# Editing a nanobody against a YraN family protein

The target is a YraN family protein from Acetobacter.

Target sequence: MQRTSHLASRSERGRIAWQSGVNAESVAEQALLSHGWTILLRRARTPAGEIDLVALKDGRLSFIEVKKRQTHTLAVQSISERQRIRIMNGAELLLASHPQWDYDSVAFDVIVVDASNTARRIRDVFWQS

Starting nanobody, numbered sequentially along the chain: QVQLQESGGGLVQAGGSLRLSCAASGRTRSIMANGWFRKAPGKEREFVAAIRKKGGRTYYADSVKGRFAFSRDNAKNTVYLQMNSLKPEDTAVYYCVAAIFSIINVDDPSDYLYWGQGTQVTVSS

The two are predicted to dock like this:
Amino acid sequence: MQRTSHLASRSERGRIAWQSGVNAESVAEQALLSHGWTILLRRARTPAGEIDLVALKDGRLSFIEVKKRQTHTLAVQSISERQRIRIMNGAELLLASHPQWDYDSVAFDVIVVDASNTARRIRDVFWQS
Amino acid sequence: QVQLQESGGGLVQAGGSLRLSCAASGRTRSIMANGWFRKAPGKEREFVAAIRKKGGRTYYADSVKGRFAFSRDNAKNTVYLQMNSLKPEDTAVYYCVAAIFSIINVDDPSDYLYWGQGTQVTVSS
Repeated sequence: MQRTSHLASRSERGRIAWQSGVNAESVAEQALLSHGWTILLRRARTPAGEIDLVALKDGRLSFIEVKKRQTHTLAVQSISERQRIRIMNGAELLLASHPQWDYDSVAFDVIVVDASNTARRIRDVFWQS
Repeated sequence: QVQLQESGGGLVQAGGSLRLSCAASGRTRSIMANGWFRKAPGKEREFVAAIRKKGGRTYYADSVKGRFAFSRDNAKNTVYLQMNSLKPEDTAVYYCVAAIFSIINVDDPSDYLYWGQGTQVTVSS
């Protein structure tokens, strides 16, 4: 007996999101890949916390946080000092444990994924606030 | 881990010169920028100068422009601050700093992960 998934006990929005199987991190990863980035790590755990993505393109090594928003218009949001310290410590630990990575510069970027699953990268976020 | 060790501080008469050195050891490859901050008694830490690893671009606080020169010797993992025409107002503990990100707010102390222990500079009138 075959049954098509329908609106049931959970809200329609919740069921539709689960049915897509797509999350913001997957959208961000695919956007990076399609723009020529190499993904080095996903959901990298460190004693200082988790970093969503680490990626490399043209000598730029980027530590990336992925955020889901309704639109990209909130792209100028600052990161708290506590988050900056967490990210700096996590990045230092990952750099120390990956001496084989070949880079010319190190950056922290945010990828914002909107409700339409469109990704936008905001460069050098620490220094945009 | 990166260790930063300052040297070259001391007592000097107004109008004189000093050269500060900062030697980095440990995982120095992760350093993408170096800088100097200073703290005088009763004052908050003040930005003095910074230098980017890539391209070697330098930045100076307005109070030291034209008197101080920042340079880097990549082969020795050492940065220098040449301080000329010193004034009593330059009296402070000078801290060498390092950041792991290539682009930072150069005058924001919270953007520098590594700090030396400081070297005293005293300019007598």

Every structure and outcome here is computed, and none comes from an experiment.

## CDR2 and the target loop at D104

The first design, K54->Y, is predicted to bind far worse than its parent, the best design so far. In CDR2, binder K54 only grazes target D104, yet with tyrosine the complex cannot be modelled reliably. A positive charge may matter near that aspartate, though so light a contact hardly explains the size of the drop.

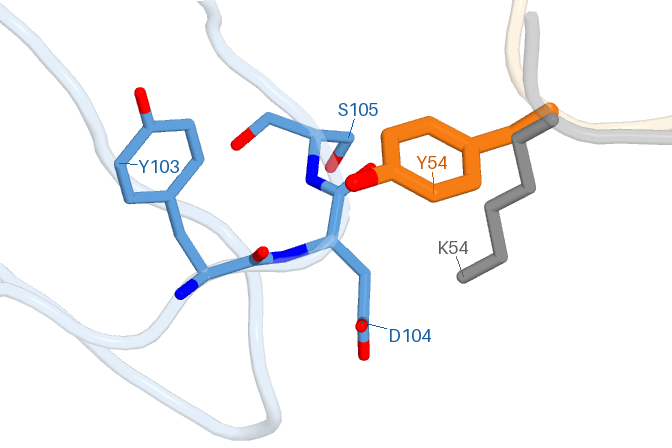
K54->Y is laid onto the parent's pose, with the old side chain gray, the new one orange and target Y103, D104 and S105 blue. These views use one predicted model apiece and draw its polar contacts as dashes; the text counts only contacts that most of the models share.

## CDR1 and CDR3 along the target helix

R29->K/I100->F/Y114->D ranks far lower. In the parent, binder R29 hydrogen-bonds to the backbone of target W101, binder I100 rests against target M88, A91 and E92, and binder Y114 hydrogen-bonds to that same glutamate. The variant has no dependable pose. Phenylalanine may crowd the helix and aspartate may repel target E92, but their effects cannot be separated.

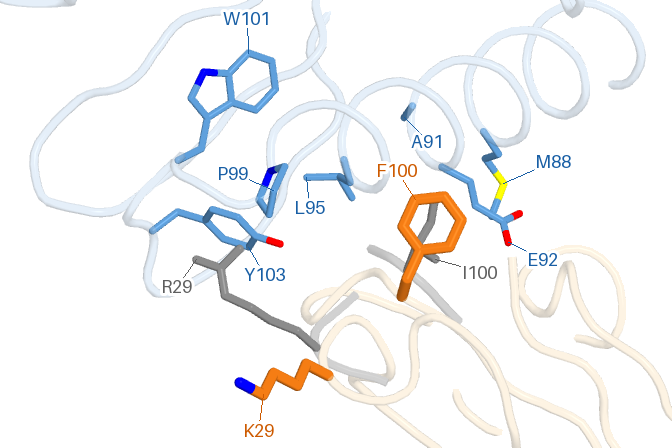
I100->F and R29->K are shown with target M88, A91, E92, W101 and Y103.

R27->K/R29->Q/I103->F/D108->R is expected to hurt greatly, so the starting sequence remains the parent. Binder D108 forms a salt bridge with target R84, which an arginine would tend to repel. The edits also replace binder R27, against target A96, and binder I103, against target D124 and W127. The new contacts are too uncertain to read.

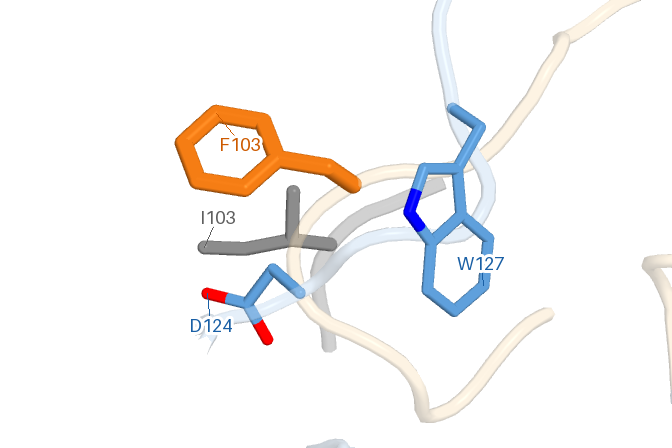
I103->F appears beside target D124 and W127.

N105->P/D111->M/L113->I ranks higher and becomes the parent. Binder position 111 trades its salt bridge with target R84 and its contact with target W127 for methionine packing against target R84 and I85. Binder I113 keeps the leucine's contact with target E92 and adds target M88, while the proline has no lasting partner.

Elsewhere, binder I104 gains a backbone hydrogen bond with target F126, and binder K53 bonds to the backbone of target D104. Against that, binder S102 loses its bonds to target V106, and binder D108 comes near the like charge of target E81. Nonpolar packing on the helix or a stiffer CDR3 may outweigh those costs, but no single edit can take the credit.

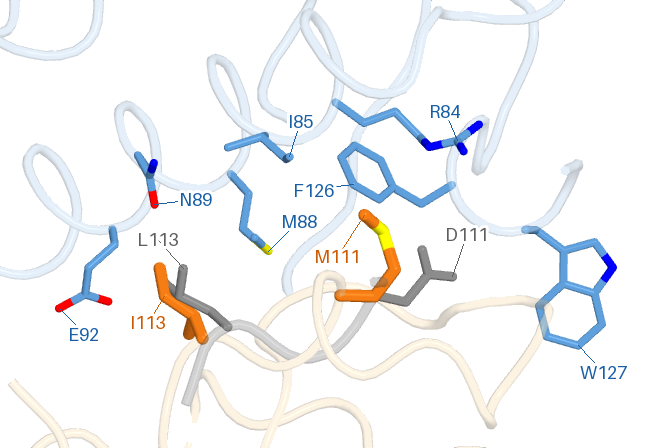
D111->M and L113->I are drawn with target R84, I85, M88, E92 and W127.

## CDR3 beside target F126 and W127

With S30->G/I103->L/I104->Q/P105->L, predicted binding is much worse. In the parent, binder S30 touches target Y103 and binder I104 lies against target W127. The variant cannot be placed with confidence. Polar glutamine may suit the tryptophan less well, and adding glycine while removing proline could loosen both loops.

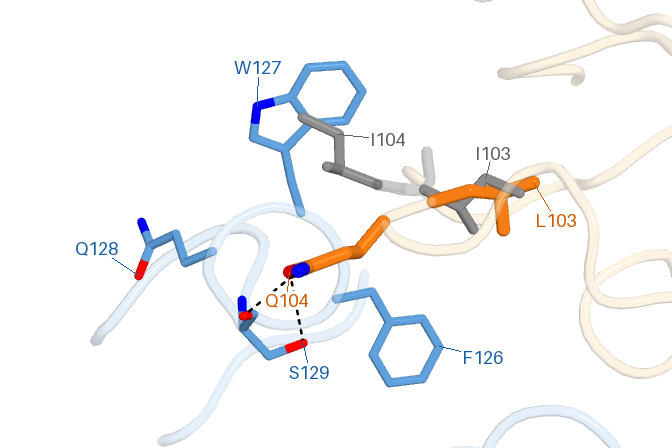
I104->Q and I103->L are shown near target F126, W127 and Q128.

R29->N/S102->T/I104->V/P105->A ranks far below the parent. Binder T102 and V104 still meet target W127, but the backbone bond to target F126 disappears. The shorter binder N29 bonds to the backbone of target Y103 instead of target P99 and W101. Binder R27 also loses its salt bridge with target E92, and binder M32 leaves target V106. The cost plausibly comes from several losses together.

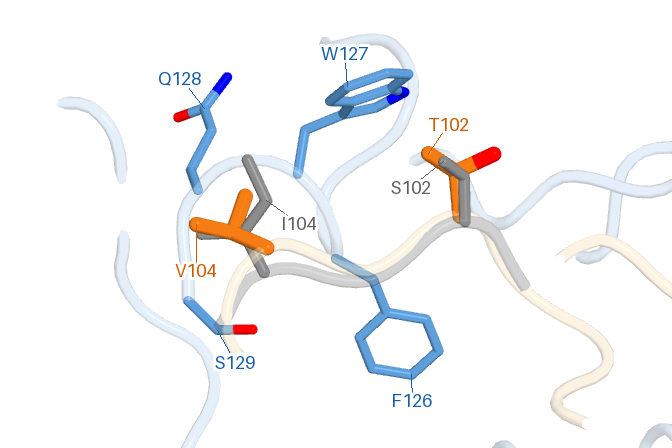
I104->V and S102->T appear with target F126 and W127.

## CDR1 and the target loop from P99 to Y103

R29->K alone leaves the ranking about the same, and the parent is kept. The lysine lies against target Y103 as the arginine does, but lacks its hydrogen bonds to the backbone of target P99 and W101. Those bonds seem dispensable, at least while a long, positive side chain remains.

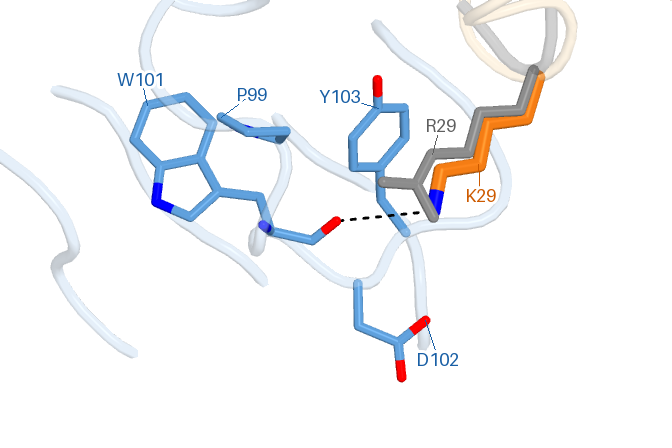
R29->K is drawn beside target P99, W101 and Y103.

## CDR3 and the hydrophobic patch between helix and strands

R29->D/R52->W/F101->L/P105->R is expected to hurt badly. Binder F101 nestles among target F63, I87, M88, A91, V106, A107, F108 and F126, a nonpolar site that leucine would probably fill less completely. The design also reverses the charge at binder position 29 and replaces binder R52, which touches target W127. No trustworthy pose emerges to show which matters most.

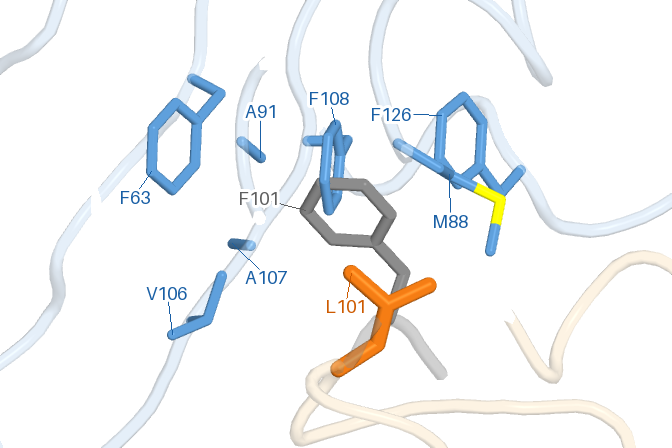
F101->L is shown among target F63, M88, V106, F108 and F126.

R27->E/R29->L/F101->L ranks far lower. Besides losing the ring, it puts a negative charge where binder R27 pairs with target E92, and leaves binder position 29 without a side-chain hydrogen-bond donor. Its placement is unresolved, so repulsion and looser packing are only likely explanations.

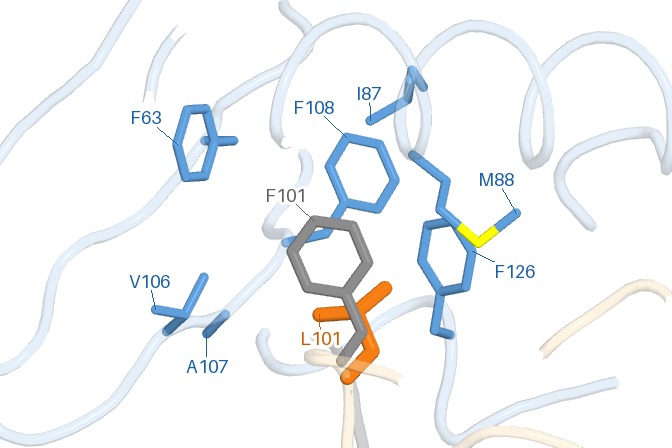
F101->L is laid onto the parent's pose among target F63, I87, M88 and F108.

The design M32->F/F101->L/S102->G/P105->M is predicted to bind much worse. Binder M32 lies along target S105 and V106, where a rigid ring may fit poorly, and glycine removes the binder S102 side chain beside target W127. Again no reliable complex forms in the model. Every design with binder L101 falls sharply, but each carries other edits too.

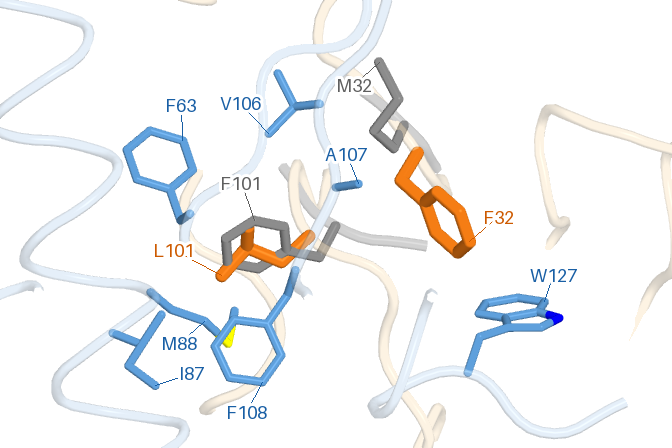
F101->L and M32->F appear with target F63, M88, V106, F108 and W127.

## CDR3 facing target E81 to L95

For I103->V/P105->G/S110->L/Y114->L, the ranking is far lower. Binder I103 and S110 only brush the target in the parent, whereas binder Y114 makes a hydrogen bond to target E92 that a leucine side chain cannot. That loss, or a floppier loop with glycine, could be why the variant has no clear pose.

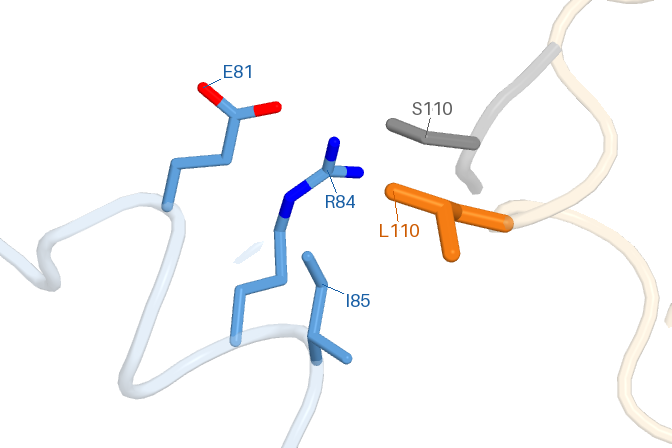
S110->L is drawn near target E81, R84 and I85.

M32->D/I100->E/F101->Y/Y114->N is expected to hurt severely. Binder I100 covers target M88, A91, E92 and L95, so glutamate there would face nonpolar surface and a like charge. Aspartate near target V106 and a tyrosine hydroxyl in the hydrophobic patch may also be costly to shield from water. Without a credible pose, these remain inferences.

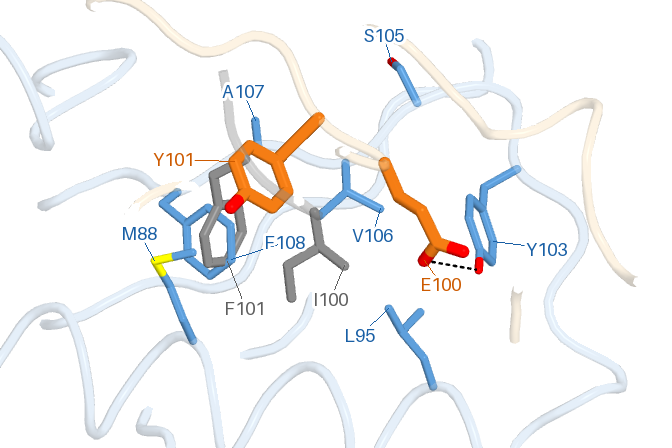
F101->Y and I100->E are shown with target M88, L95, V106 and F108.

## CDR2 and its neighbouring loops

R57->S ranks far higher and is carried forward, joining the three CDR3 edits in the parent. Neither arginine nor serine at this CDR2 position holds a steady contact with the target, so direct contacts do not explain the gain. Elsewhere, binder K54 now rests against target D104 and binder M32 against target Y103. Binder R27 moves from target E92 and L95 to A96, and binder R52 leaves target W127. The edit may act indirectly, by changing how the loops settle.

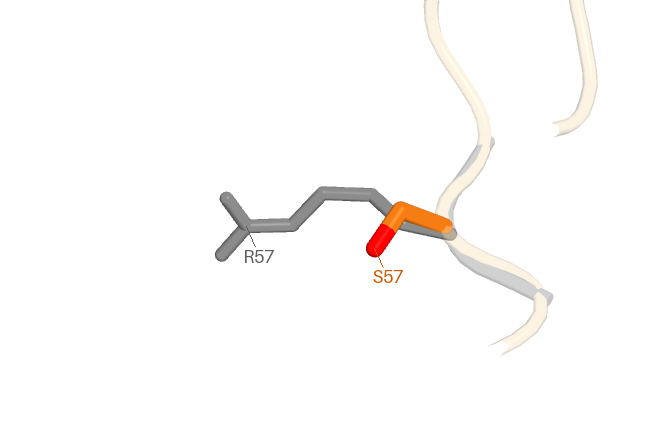
R57->S is shown with the old binder laid onto the new pose and no target residue close enough to draw.

K54->H/F101->I/M111->E/I113->L is predicted to bind far worse. In this parent, binder K54 forms a salt bridge with target D104, which a mostly neutral histidine is unlikely to keep. Isoleucine removes the ring from the hydrophobic patch, and glutamate adds a charge where binder M111 meets target R84 and F126. The variant's pose is uncertain, and any of these could contribute.

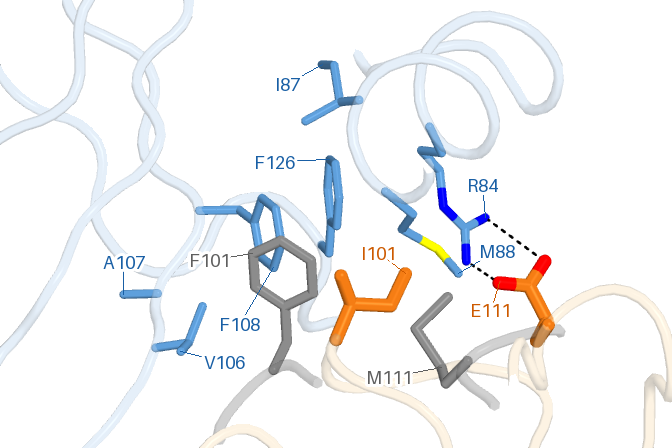
F101->I and M111->E appear with target R84, M88, V106, F108 and F126.

## CDR1 at target L95 and A96

R27->L/R29->K/S30->T/V106->T is expected to help, and all four edits are kept. Binder L27 retains the contact with target A96, and binder T30 the one with target L95. Binder K29 here preserves the bonds to the backbone of target P99 and W101 and also lies against target Y103, while binder T106 has no stable partner. Leucine and threonine may better match this nonpolar end of the helix, though neither is tested alone.

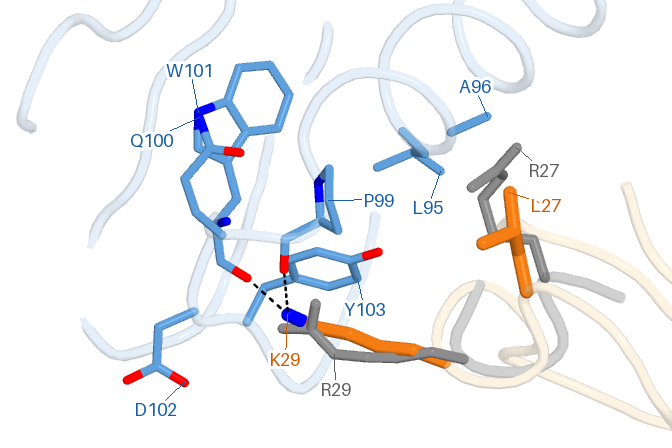
R29->K and R27->L are drawn with target L95, A96, P99, W101 and Y103.

## The whole interface

The best design carries R27->L/R29->K/S30->T/R57->S/N105->P/V106->T/D111->M/L113->I. It ranks far higher than the start, and its interface is modelled with confidence.

Its sequence: QVQLQESGGGLVQAGGSLRLSCAASGLTKTIMANGWFRKAPGKEREFVAAIRKKGGSTYYADSVKGRFAFSRDNAKNTVYLQMNSLKPEDTAVYYCVAAIFSIIPTDDPSMYIYWGQGTQVTVSS

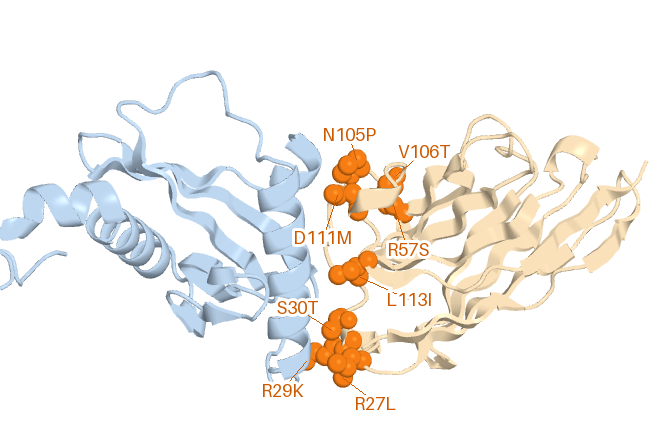
The whole complex shows the target in pale blue and the binder in pale orange, with side chains that differ from the start as orange spheres.

The predictions favor a nonpolar centre, with binder F101 among target F63, M88, V106, F108 and F126, flanked by binder I100 and M32. Binder M111 and I113 extend the packing along the helix, and binder I103 and P105 cover target W127.

Around that centre, they favor a positive binder K54 beside target D104, a hydrogen bond from binder Y114 to target E92, and backbone pairing between binder S102 and target V106. In CDR1, lysine or arginine serves at position 29, with leucine at 27 and threonine at 30 facing the helix. Serine at binder position 57 is the only gain traced to a single edit.

The predictions argue against tyrosine at binder position 54. With less certainty, since the edits come in groups, they also disfavor replacing binder F101 or Y114, putting acidic side chains against the nonpolar surface or target E92, and adding glycine to the contact loops.